Antibody Fv variants against a Psychrobacter AlpA family transcriptional regulator

Target sequence: MPTTTLPLEGMSRASTILPLLPFGSTTLWQWSKNGKFPTPVKLSPTITAWRNRDVLNWLEQWHLDESEINNSVNNEVGGC

Starting heavy chain (HC) and light chain (LC), each numbered sequentially: VH: EVTLKESGPALVKPTQTLTLTCTFSGFSLSDDRNGVGWIRQPPGKALEWLANIDSKDKKYYNPSLKNRLTISKDTSKNQVVLTMTNMDPVDTATYYCARIEFGAYDVWGQGTMVTVSS VL: DIQMTQSPSSLSASVGDRVTITCLASEDVDISLAWYQQKPGKAPKLLIYAADVLESGVPSRFSGSGSGTDYTLTISSLQPEDFATYYCQQQDKYPLTFGGGTKVEIK

Here is the predicted structure of the unmutated complex.
């Protein structure tokens, strides 16, 4: 199976990171603009990339937050 | 609100140098996310890219214009300047400046028509 | 240099029609492709960037798709205000290049 990780060093473009993300292209660009996803680096005026370390750190935090949400949902009992 | 406006002469004689100024507001070239580019459009024809400049003063030019282009910025004045040497009647076009954000020209000036004739 | 070939160069359509415009790049542009709309006497307006991302304020009837060398702009139900010329542009490699344009006219 391919790993879900990027190299720790270096940068990656949208086409490389999108398959690893829990959201799609529109959210990637919107959240990169509003700060909900790491701020990208311009390799040139028209070429945008993300630092692999920033993407991996974001994904790790996302999985931790997802685990906390799931634990909260699992601990809630539907009252009757 | 982000705006850009082109200014410069409407009429230029062949062989003269054209200088166009893009004055913008609502963003800064001190922000690494922004760039400014110049695009032209001859009457009734397609768009043609001329030059880009980014926040770090990196400059990119259309090589088809054989080093006739120079782009510069003044970040404190929110201005970008394009100079094009040795103008010819084929250079008659509407000239636009536009902001680059995330690789696209997301906001354009209204354009300025430049006619090159004797 | 990457050549951008748009097709068709013009088309006639009626309000309510589904319109498809294609943009073929001579090399892979890695989804670094934008679509612009231009009305006569006006500056171009960004519709779509990164091949399929709708710019803020652009109606949802516009959509983009494609990868590699083949890209498509679709208008799902043409409106009177959509009669314009459309341009694609690759942003992957310098020099940046535009397609020749597609003029959409009322039938």
């Amino acid at each position: 199976m391919p790993t879900t990780t990027l190299p720790l060093e270096g940068m990656s473009r949208a086409s490389t990171i999108l398959p690893l993300l829990p959201f799609g292209s529109t959210t990637l660009w919107q959240w990169s603009k509003n700060g909900k996803f790491p701020t990208p680096v311009k390799l040139s005026p028209t070429i945008t990339a993300w630092r692999n370390r920033d993407v991996l750190n974001w994904l790790e935090q996302w999985h931790l937050d997802e685990s906390e949400i799931n634990n909260s949902v699992n601990n809630e009992v539907g009252g009757c | 609100e982000v705006t850009l406006k082109e200014s410069g002469p409407a009429l230029v004689k062949p062989t003269q140098t054209l200088t166009l100024t893009c004055t913008f507001s609502g963003f800064s070239l001190s922000d690494d996310r922004n760039g400014v580019g110049w695009i032209r459009q001859p009457p009734g024809k397609a768009l043609e890219w001329l030059a880009n400049i980014d926040s770090k003063d990196k400059k990119y030019y259309n090589p088809s214009l054989k080093n006739r282009l120079t782009i510069s910025k003044d970040t404190s004045k929110n201005q970008v300047v394009l100079t094009m040497t040795n103008m010819d009647p084929v250079d008659t076009a509407t000239y636009y400046c536009a902001r680059i954000e995330f690789g696209a020209y997301d906001v354009w000036g209204q354009g300025t028509m430049v006619t090159v004739s004797s | 240099d990457i050549q951008m070939t748009q097709s068709p160069s013009s088309l006639s359509a009626s309000v309510g029609d589904r319109v498809t415009i294609t943009c073929l790049a001579s090399e892979d542009v890695d989804i670094s492709l934008a679509w612009y709309q231009q009305k006569p006497g006006k500056a171009p307006k960004l519709l779509i960037y990164a091949a399929d991302v709708l710019e803020s304020g652009v109606p949802s009837r516009f959509s983009g798709s494609g990868s590699g060398t083949d890209y498509t702009l679709t208008i799902s139900s043409l409106q009177p205000e959509d009669f314009a010329t459309y341009y694609c542009q690759q942003q992957d490699k310098y020099p940046l290049t535009f397609g020749g344009g597609t003029k959409v006219e009322i039938k």

All structures and binding effects described here are predicted by computation rather than measured in a laboratory.

Step 1. Problem: Does I to L at LC position 31 make predicted binding stronger or weaker? Solution: Stronger. Both side chains rest against target S15, while HC Y60 loses its contact with target S44. Leucine may fit the helix around S15 better, though the contacts do not explain the gain. This variant becomes the template, the best design so far, on which further mutations are made.

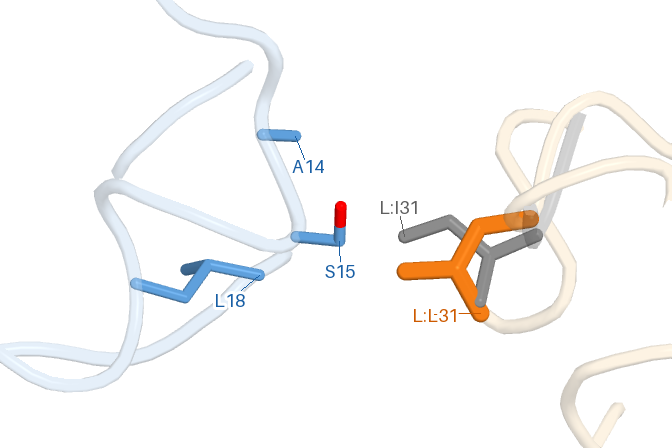
I to L at LC position 31 beside target A14, S15 and L18, with the old side chain gray, the new one orange and target residues blue. Dashes in these pictures mark polar contacts in a single prediction; the text goes by what most predictions agree on, which may be fewer bonds.

Step 2. Problem: Would you expect G to V at HC position 103, with S to F at LC position 32, to destabilise the complex? Solution: Yes, it is predicted to be far less stable. The glycine grazes target P45, T46 and T48, and the serine hydrogen-bonds to target R13. Larger side chains may crowd these sites, but the variant cannot be placed reliably on the target, and neither mutation can be singled out. The template stands.

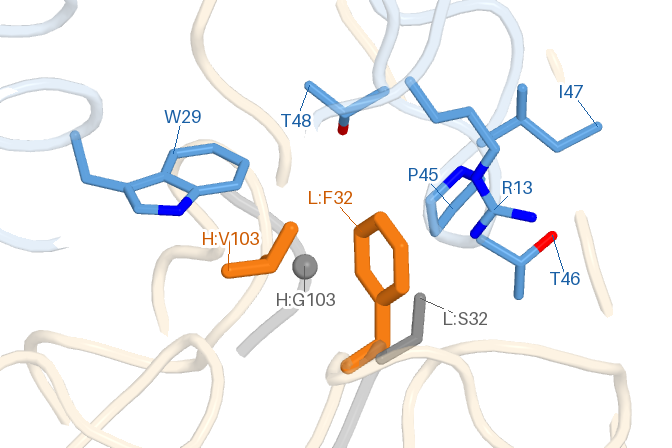
G to V at HC position 103 and S to F at LC position 32, with target R13, W29, P45, T46 and T48.

Step 3. Problem: Would dropping F to E at HC position 102 from the panel mean missing a better binder? Solution: No, drop it; predicted binding declines sharply. Phenylalanine nestles against target W29, S32, K33 and P40, whereas glutamate yields no dependable model of the complex. A carboxylate probably makes a poor partner for the tryptophan and proline rings.

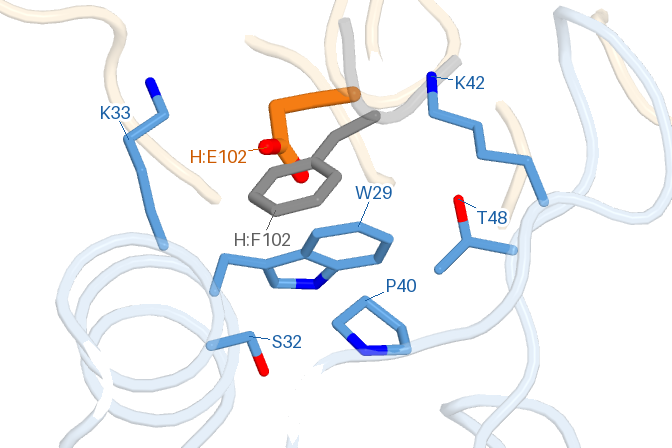
F to E at HC position 102, with target W29, S32, K33 and P40.

Step 4. Problem: Pick the word for binding after F to M at HC position 102: stronger or weaker? Solution: Neither; it is predicted to be about equal. Methionine loses target P40 but still covers W29, S32 and K33, suggesting that hydrophobic bulk matters more than a ring. The template keeps phenylalanine.

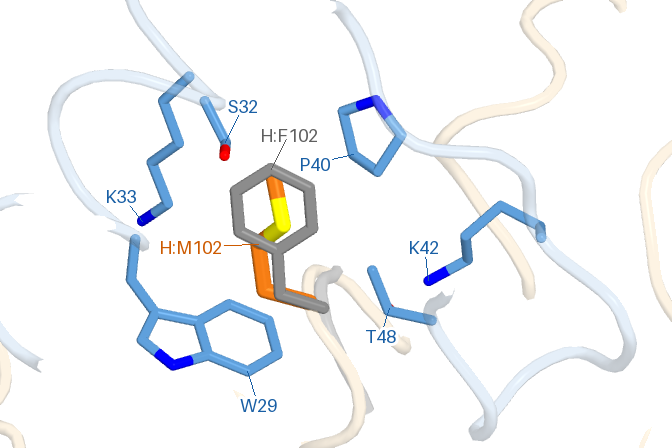
F to M at HC position 102, with target W29, S32, K33 and P40.

Step 5. Problem: Would Q to Y at LC position 91, with Y to D at LC position 94, destabilise the complex? Solution: No, it is predicted to be stabilised. Like the glutamine, LC Y91 lies against target T46 and makes a backbone hydrogen bond with it. LC D94 gives up the old tyrosine's faint contacts with target S44, P45 and T46, while HC Y60 regains target S44. Either mutation could account for the gain, and both enter the template.

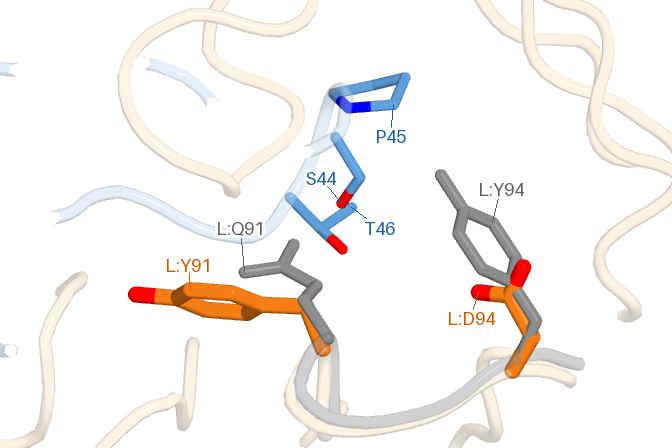
Q to Y at LC position 91 and Y to D at LC position 94, with target S44, P45 and T46.

Step 6. Problem: If I skip F to Y at HC position 102, do I miss a better binder? Solution: No, predicted binding is about the same. Tyrosine retains target W29, K33 and P40 and trades target S32 for T48, so the added hydroxyl seems tolerated. The template is unchanged.

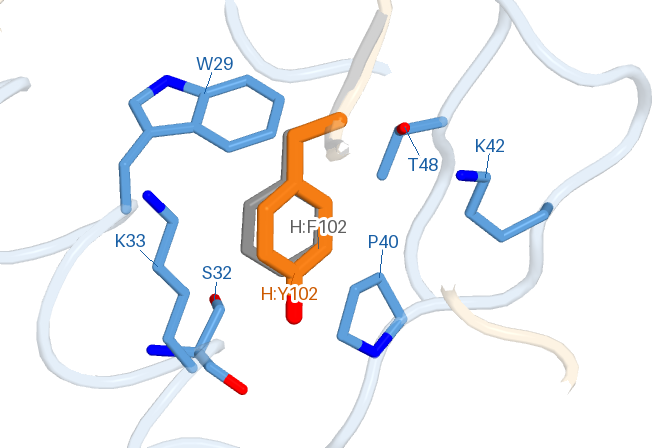
F to Y at HC position 102, with target W29, S32, K33, P40 and T48.

Step 7. Problem: Is binding stronger or weaker with Y to R at LC position 49? Solution: Weaker, the prediction says. This framework tyrosine leans on target W29. Arginine finds no lasting contact, and LC V53 also lets go of W29. That lost nonpolar packing apparently outweighs new contacts from HC D32 to target K42 and from HC E101 to target K33. Tyrosine stays.

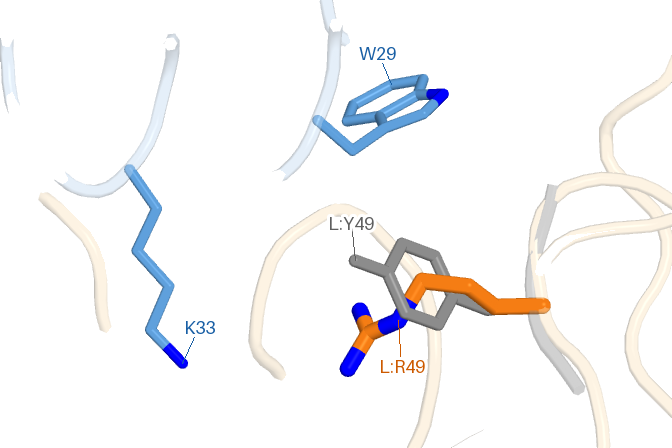
Y to R at LC position 49, with target W29 and K33.

Step 8. Problem: Would you expect G to A at HC position 35 to destabilise the complex? Solution: No, the modelled complex is stabilised. Glycine at this CDR-H1 site has no consistent target contact, but alanine reaches target P45. Its methyl group plausibly fills a small gap beside the proline ring. The mutation joins the template.

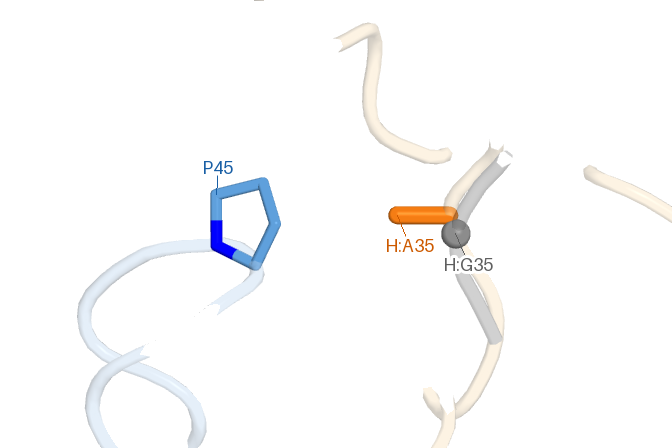
G to A at HC position 35, with target P45.

Step 9. Problem: Would leaving out D to Y at LC position 30 mean missing a better binder? Solution: No, leave it out; predicted binding declines. Aspartate forms a salt bridge with target R13 and a hydrogen bond with target S15. The uncharged tyrosine only brushes them, and the missing polar bonds probably explain the decline.

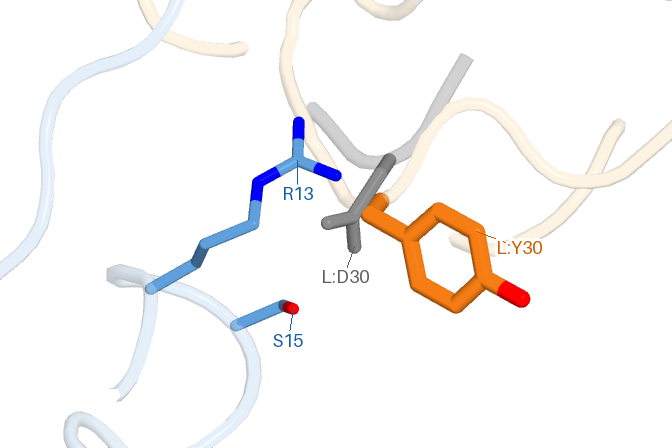
D to Y at LC position 30, with target R13 and S15.

Step 10. Problem: Combine E to D at HC position 101 with S to E at LC position 32: stronger or weaker? Solution: Predicted binding is weaker. HC D101 turns a marginal contact with target K33 into a salt bridge, and LC E32 replaces serine's hydrogen bond to target R13 with packing and another salt bridge. These seemingly favorable contacts do not explain the loss. The template takes neither mutation.

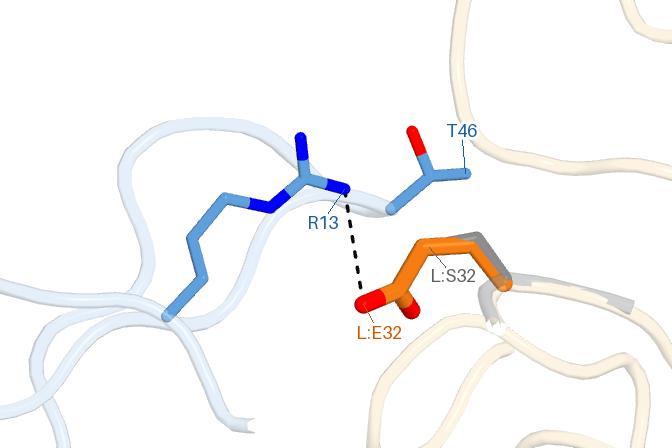
S to E at LC position 32, with target R13 and T46.

Step 11. Problem: Would L to S at LC position 31, with Y to T at LC position 49, destabilise the complex? Solution: Yes, computed stability falls. The smaller, polar replacements lose touch with target S15 and W29 respectively, and LC V53 also slips off W29. Lost packing at either site could be responsible. The template stands.

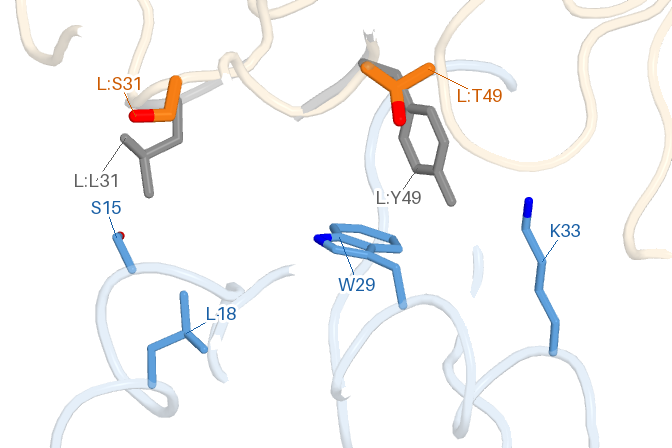
L to S at LC position 31 and Y to T at LC position 49, with target S15, L18, W29 and K33.

Step 12. Problem: If I omit the pair S to E at LC position 32 and Y to S at LC position 91, do I miss a better binder? Solution: No, omit it; predicted binding falls steeply. LC E32 again forms a salt bridge with target R13, but LC D30 loses its own, hinting at competition. LC S91 touches target T46 without the backbone hydrogen bond, and LC L31 leaves target S15, although HC N52 gains target P45. Both mutations may contribute.

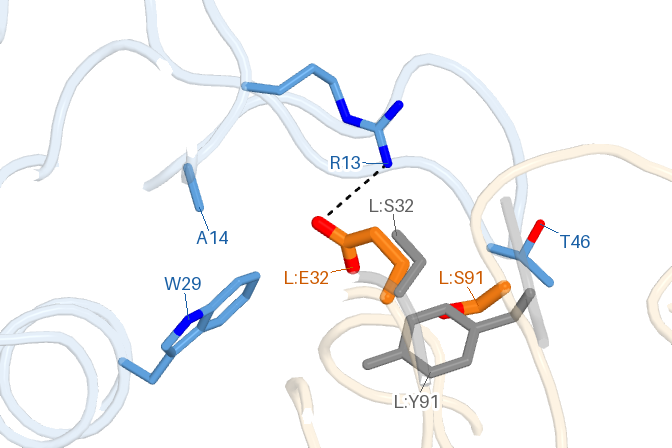
S to E at LC position 32 and Y to S at LC position 91, with target R13, A14, W29 and T46.

Step 13. Problem: Is binding stronger or weaker with A to T at LC position 50 plus Y to H at LC position 91? Solution: Far weaker, by prediction. Threonine keeps alanine's contact with target W29 and adds a hydrogen bond, while histidine preserves both of tyrosine's interactions with target T46. The contacts leave the decline unexplained, and neither mutation is carried forward.

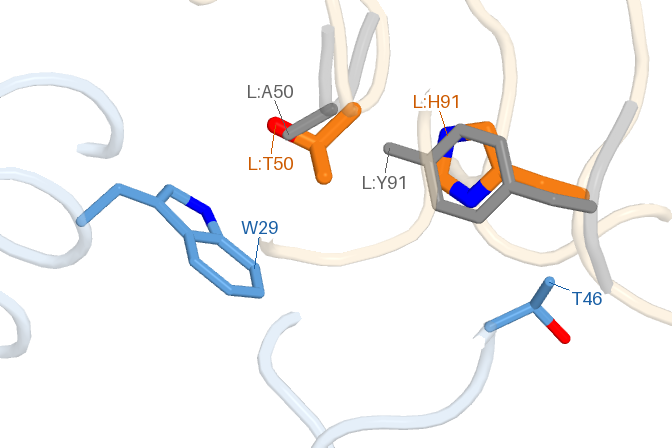
A to T at LC position 50 and Y to H at LC position 91, with target W29 and T46.

Step 14. Problem: Would you expect I to L at HC position 100 to destabilise the complex? Solution: Yes, it is predicted to be less stable. Leucine keeps this CDR-H3 site's contact with target P45 and adds T46, and HC N52 also reaches P45. Side-chain shape may matter more here than extra contacts. Isoleucine stays.

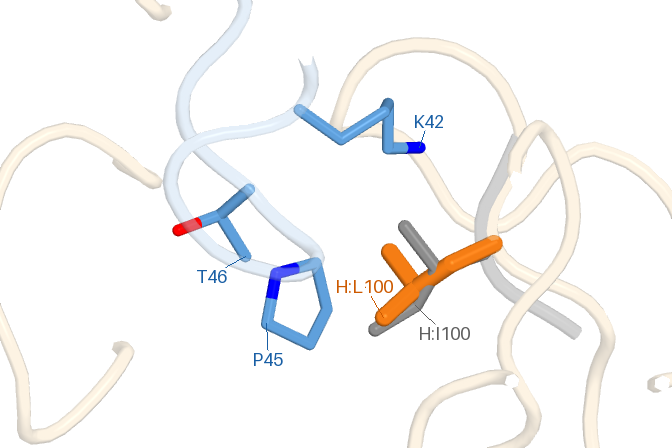
I to L at HC position 100, with target K42, P45 and T46.

Step 15. Problem: Would setting aside D to S at LC position 30, paired with Y to L at LC position 49, mean missing a better binder? Solution: No, set it aside; predicted binding is far weaker. Serine loses the bonds to target R13 and S15, and leucine loses target W29. HC N52 gains target P45, which seems small compensation for weakening two separate patches.

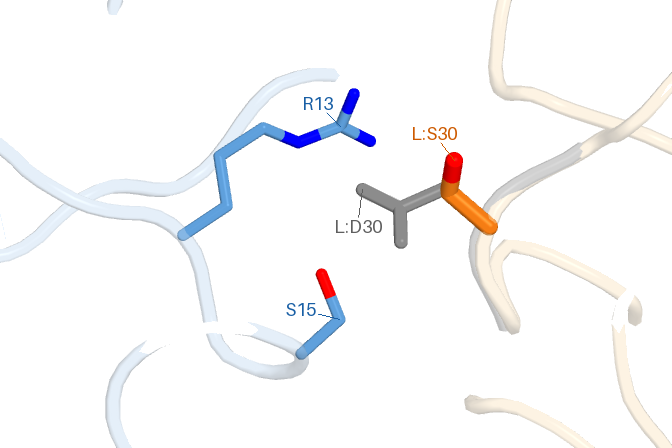
D to S at LC position 30, with target R13 and S15.

Step 16. Problem: Pick the word for binding after I to V at HC position 100: stronger or weaker? Solution: Weaker, as modelled. Valine still meets target P45, now joined by HC N52, so the contacts offer no clear cause. Since leucine also falls short, isoleucine's length and branching may both matter. The template keeps it.

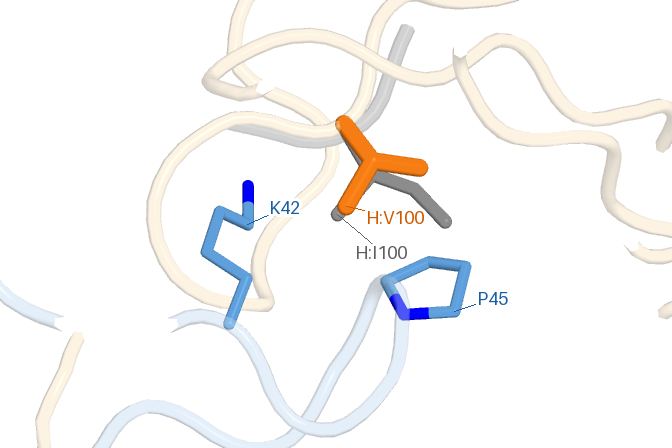
I to V at HC position 100, with target K42 and P45.

Step 17. Problem: Would Y to D at LC position 49 destabilise the complex? Solution: Yes, the predicted loss is large. Aspartate only skims target W29, and HC R33 loses its backbone hydrogen bond with target K42, although HC F102 gains packing and a backbone hydrogen bond at target T48. As with arginine, a charged group seems a poor substitute for a ring against tryptophan. The template is unchanged.

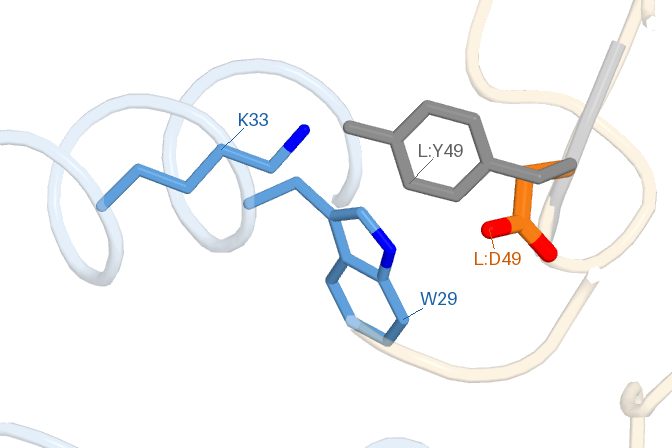
Y to D at LC position 49, with target W29 and K33.

Step 18. Problem: Would passing over E to D at HC position 101, on its own, mean missing a better binder? Solution: No, it is predicted to bind about the same, and the template stands. Glutamate scarcely reaches target K33 and K42, and aspartate's salt bridge with K33 brings no evident benefit. This points to LC E32 as the liability in step 10, perhaps because LC D30 and D92 already supply negative charge around target R13.

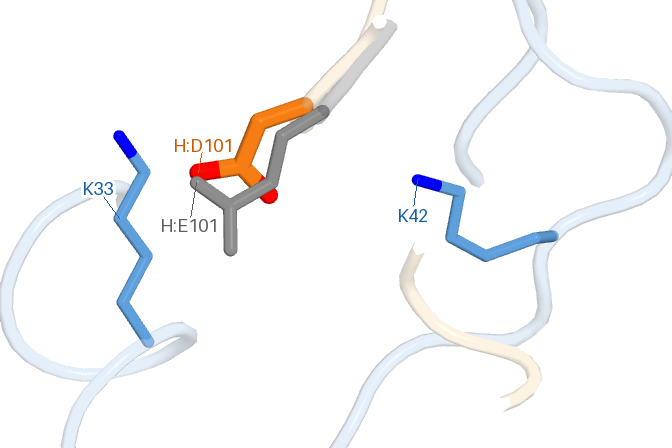
E to D at HC position 101, with target K33 and K42.

The best design overall is the template from step 8, predicted to bind far better than the start. It carries G to A at HC position 35 and three LC mutations: I to L at position 31, Q to Y at position 91 and Y to D at position 94.

Final sequences: VH: EVTLKESGPALVKPTQTLTLTCTFSGFSLSDDRNAVGWIRQPPGKALEWLANIDSKDKKYYNPSLKNRLTISKDTSKNQVVLTMTNMDPVDTATYYCARIEFGAYDVWGQGTMVTVSS VL: DIQMTQSPSSLSASVGDRVTITCLASEDVDLSLAWYQQKPGKAPKLLIYAADVLESGVPSRFSGSGSGTDYTLTISSLQPEDFATYYCQQYDKDPLTFGGGTKVEIK

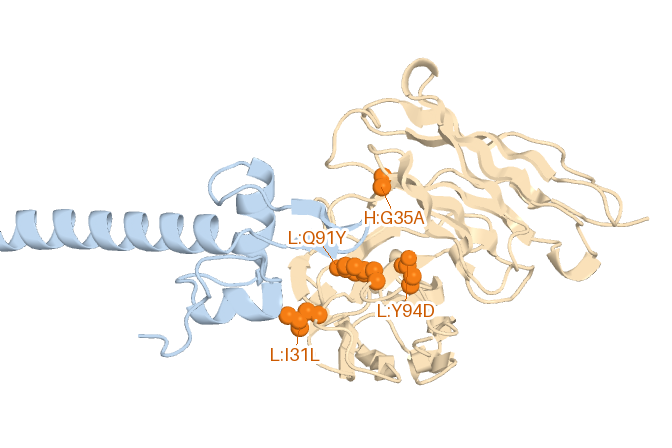
The final complex, with the target pale blue, the binder pale orange and side chains that differ from the start as orange spheres.

The predictions favor nonpolar cover for target W29, supplied by tyrosine at LC 49 alongside LC A50 and V53, and by phenylalanine, tyrosine or methionine at HC 102. Around target P45 they favor alanine at HC 35 and isoleucine at HC 100. Target T46 is met by LC L96 and Y91, though the evidence for that tyrosine comes only from paired mutations. At target R13 and S15, the preferred set is aspartate at LC 30, leucine at LC 31 and a small, polar serine at LC 32.

The predictions argue against charged residues at LC 49, glutamate at HC 102 or LC 32, leucine or valine at HC 100, and removing the acid at LC 30. On this surface, a well-fitting side chain appears to do more for predicted binding than an extra salt bridge.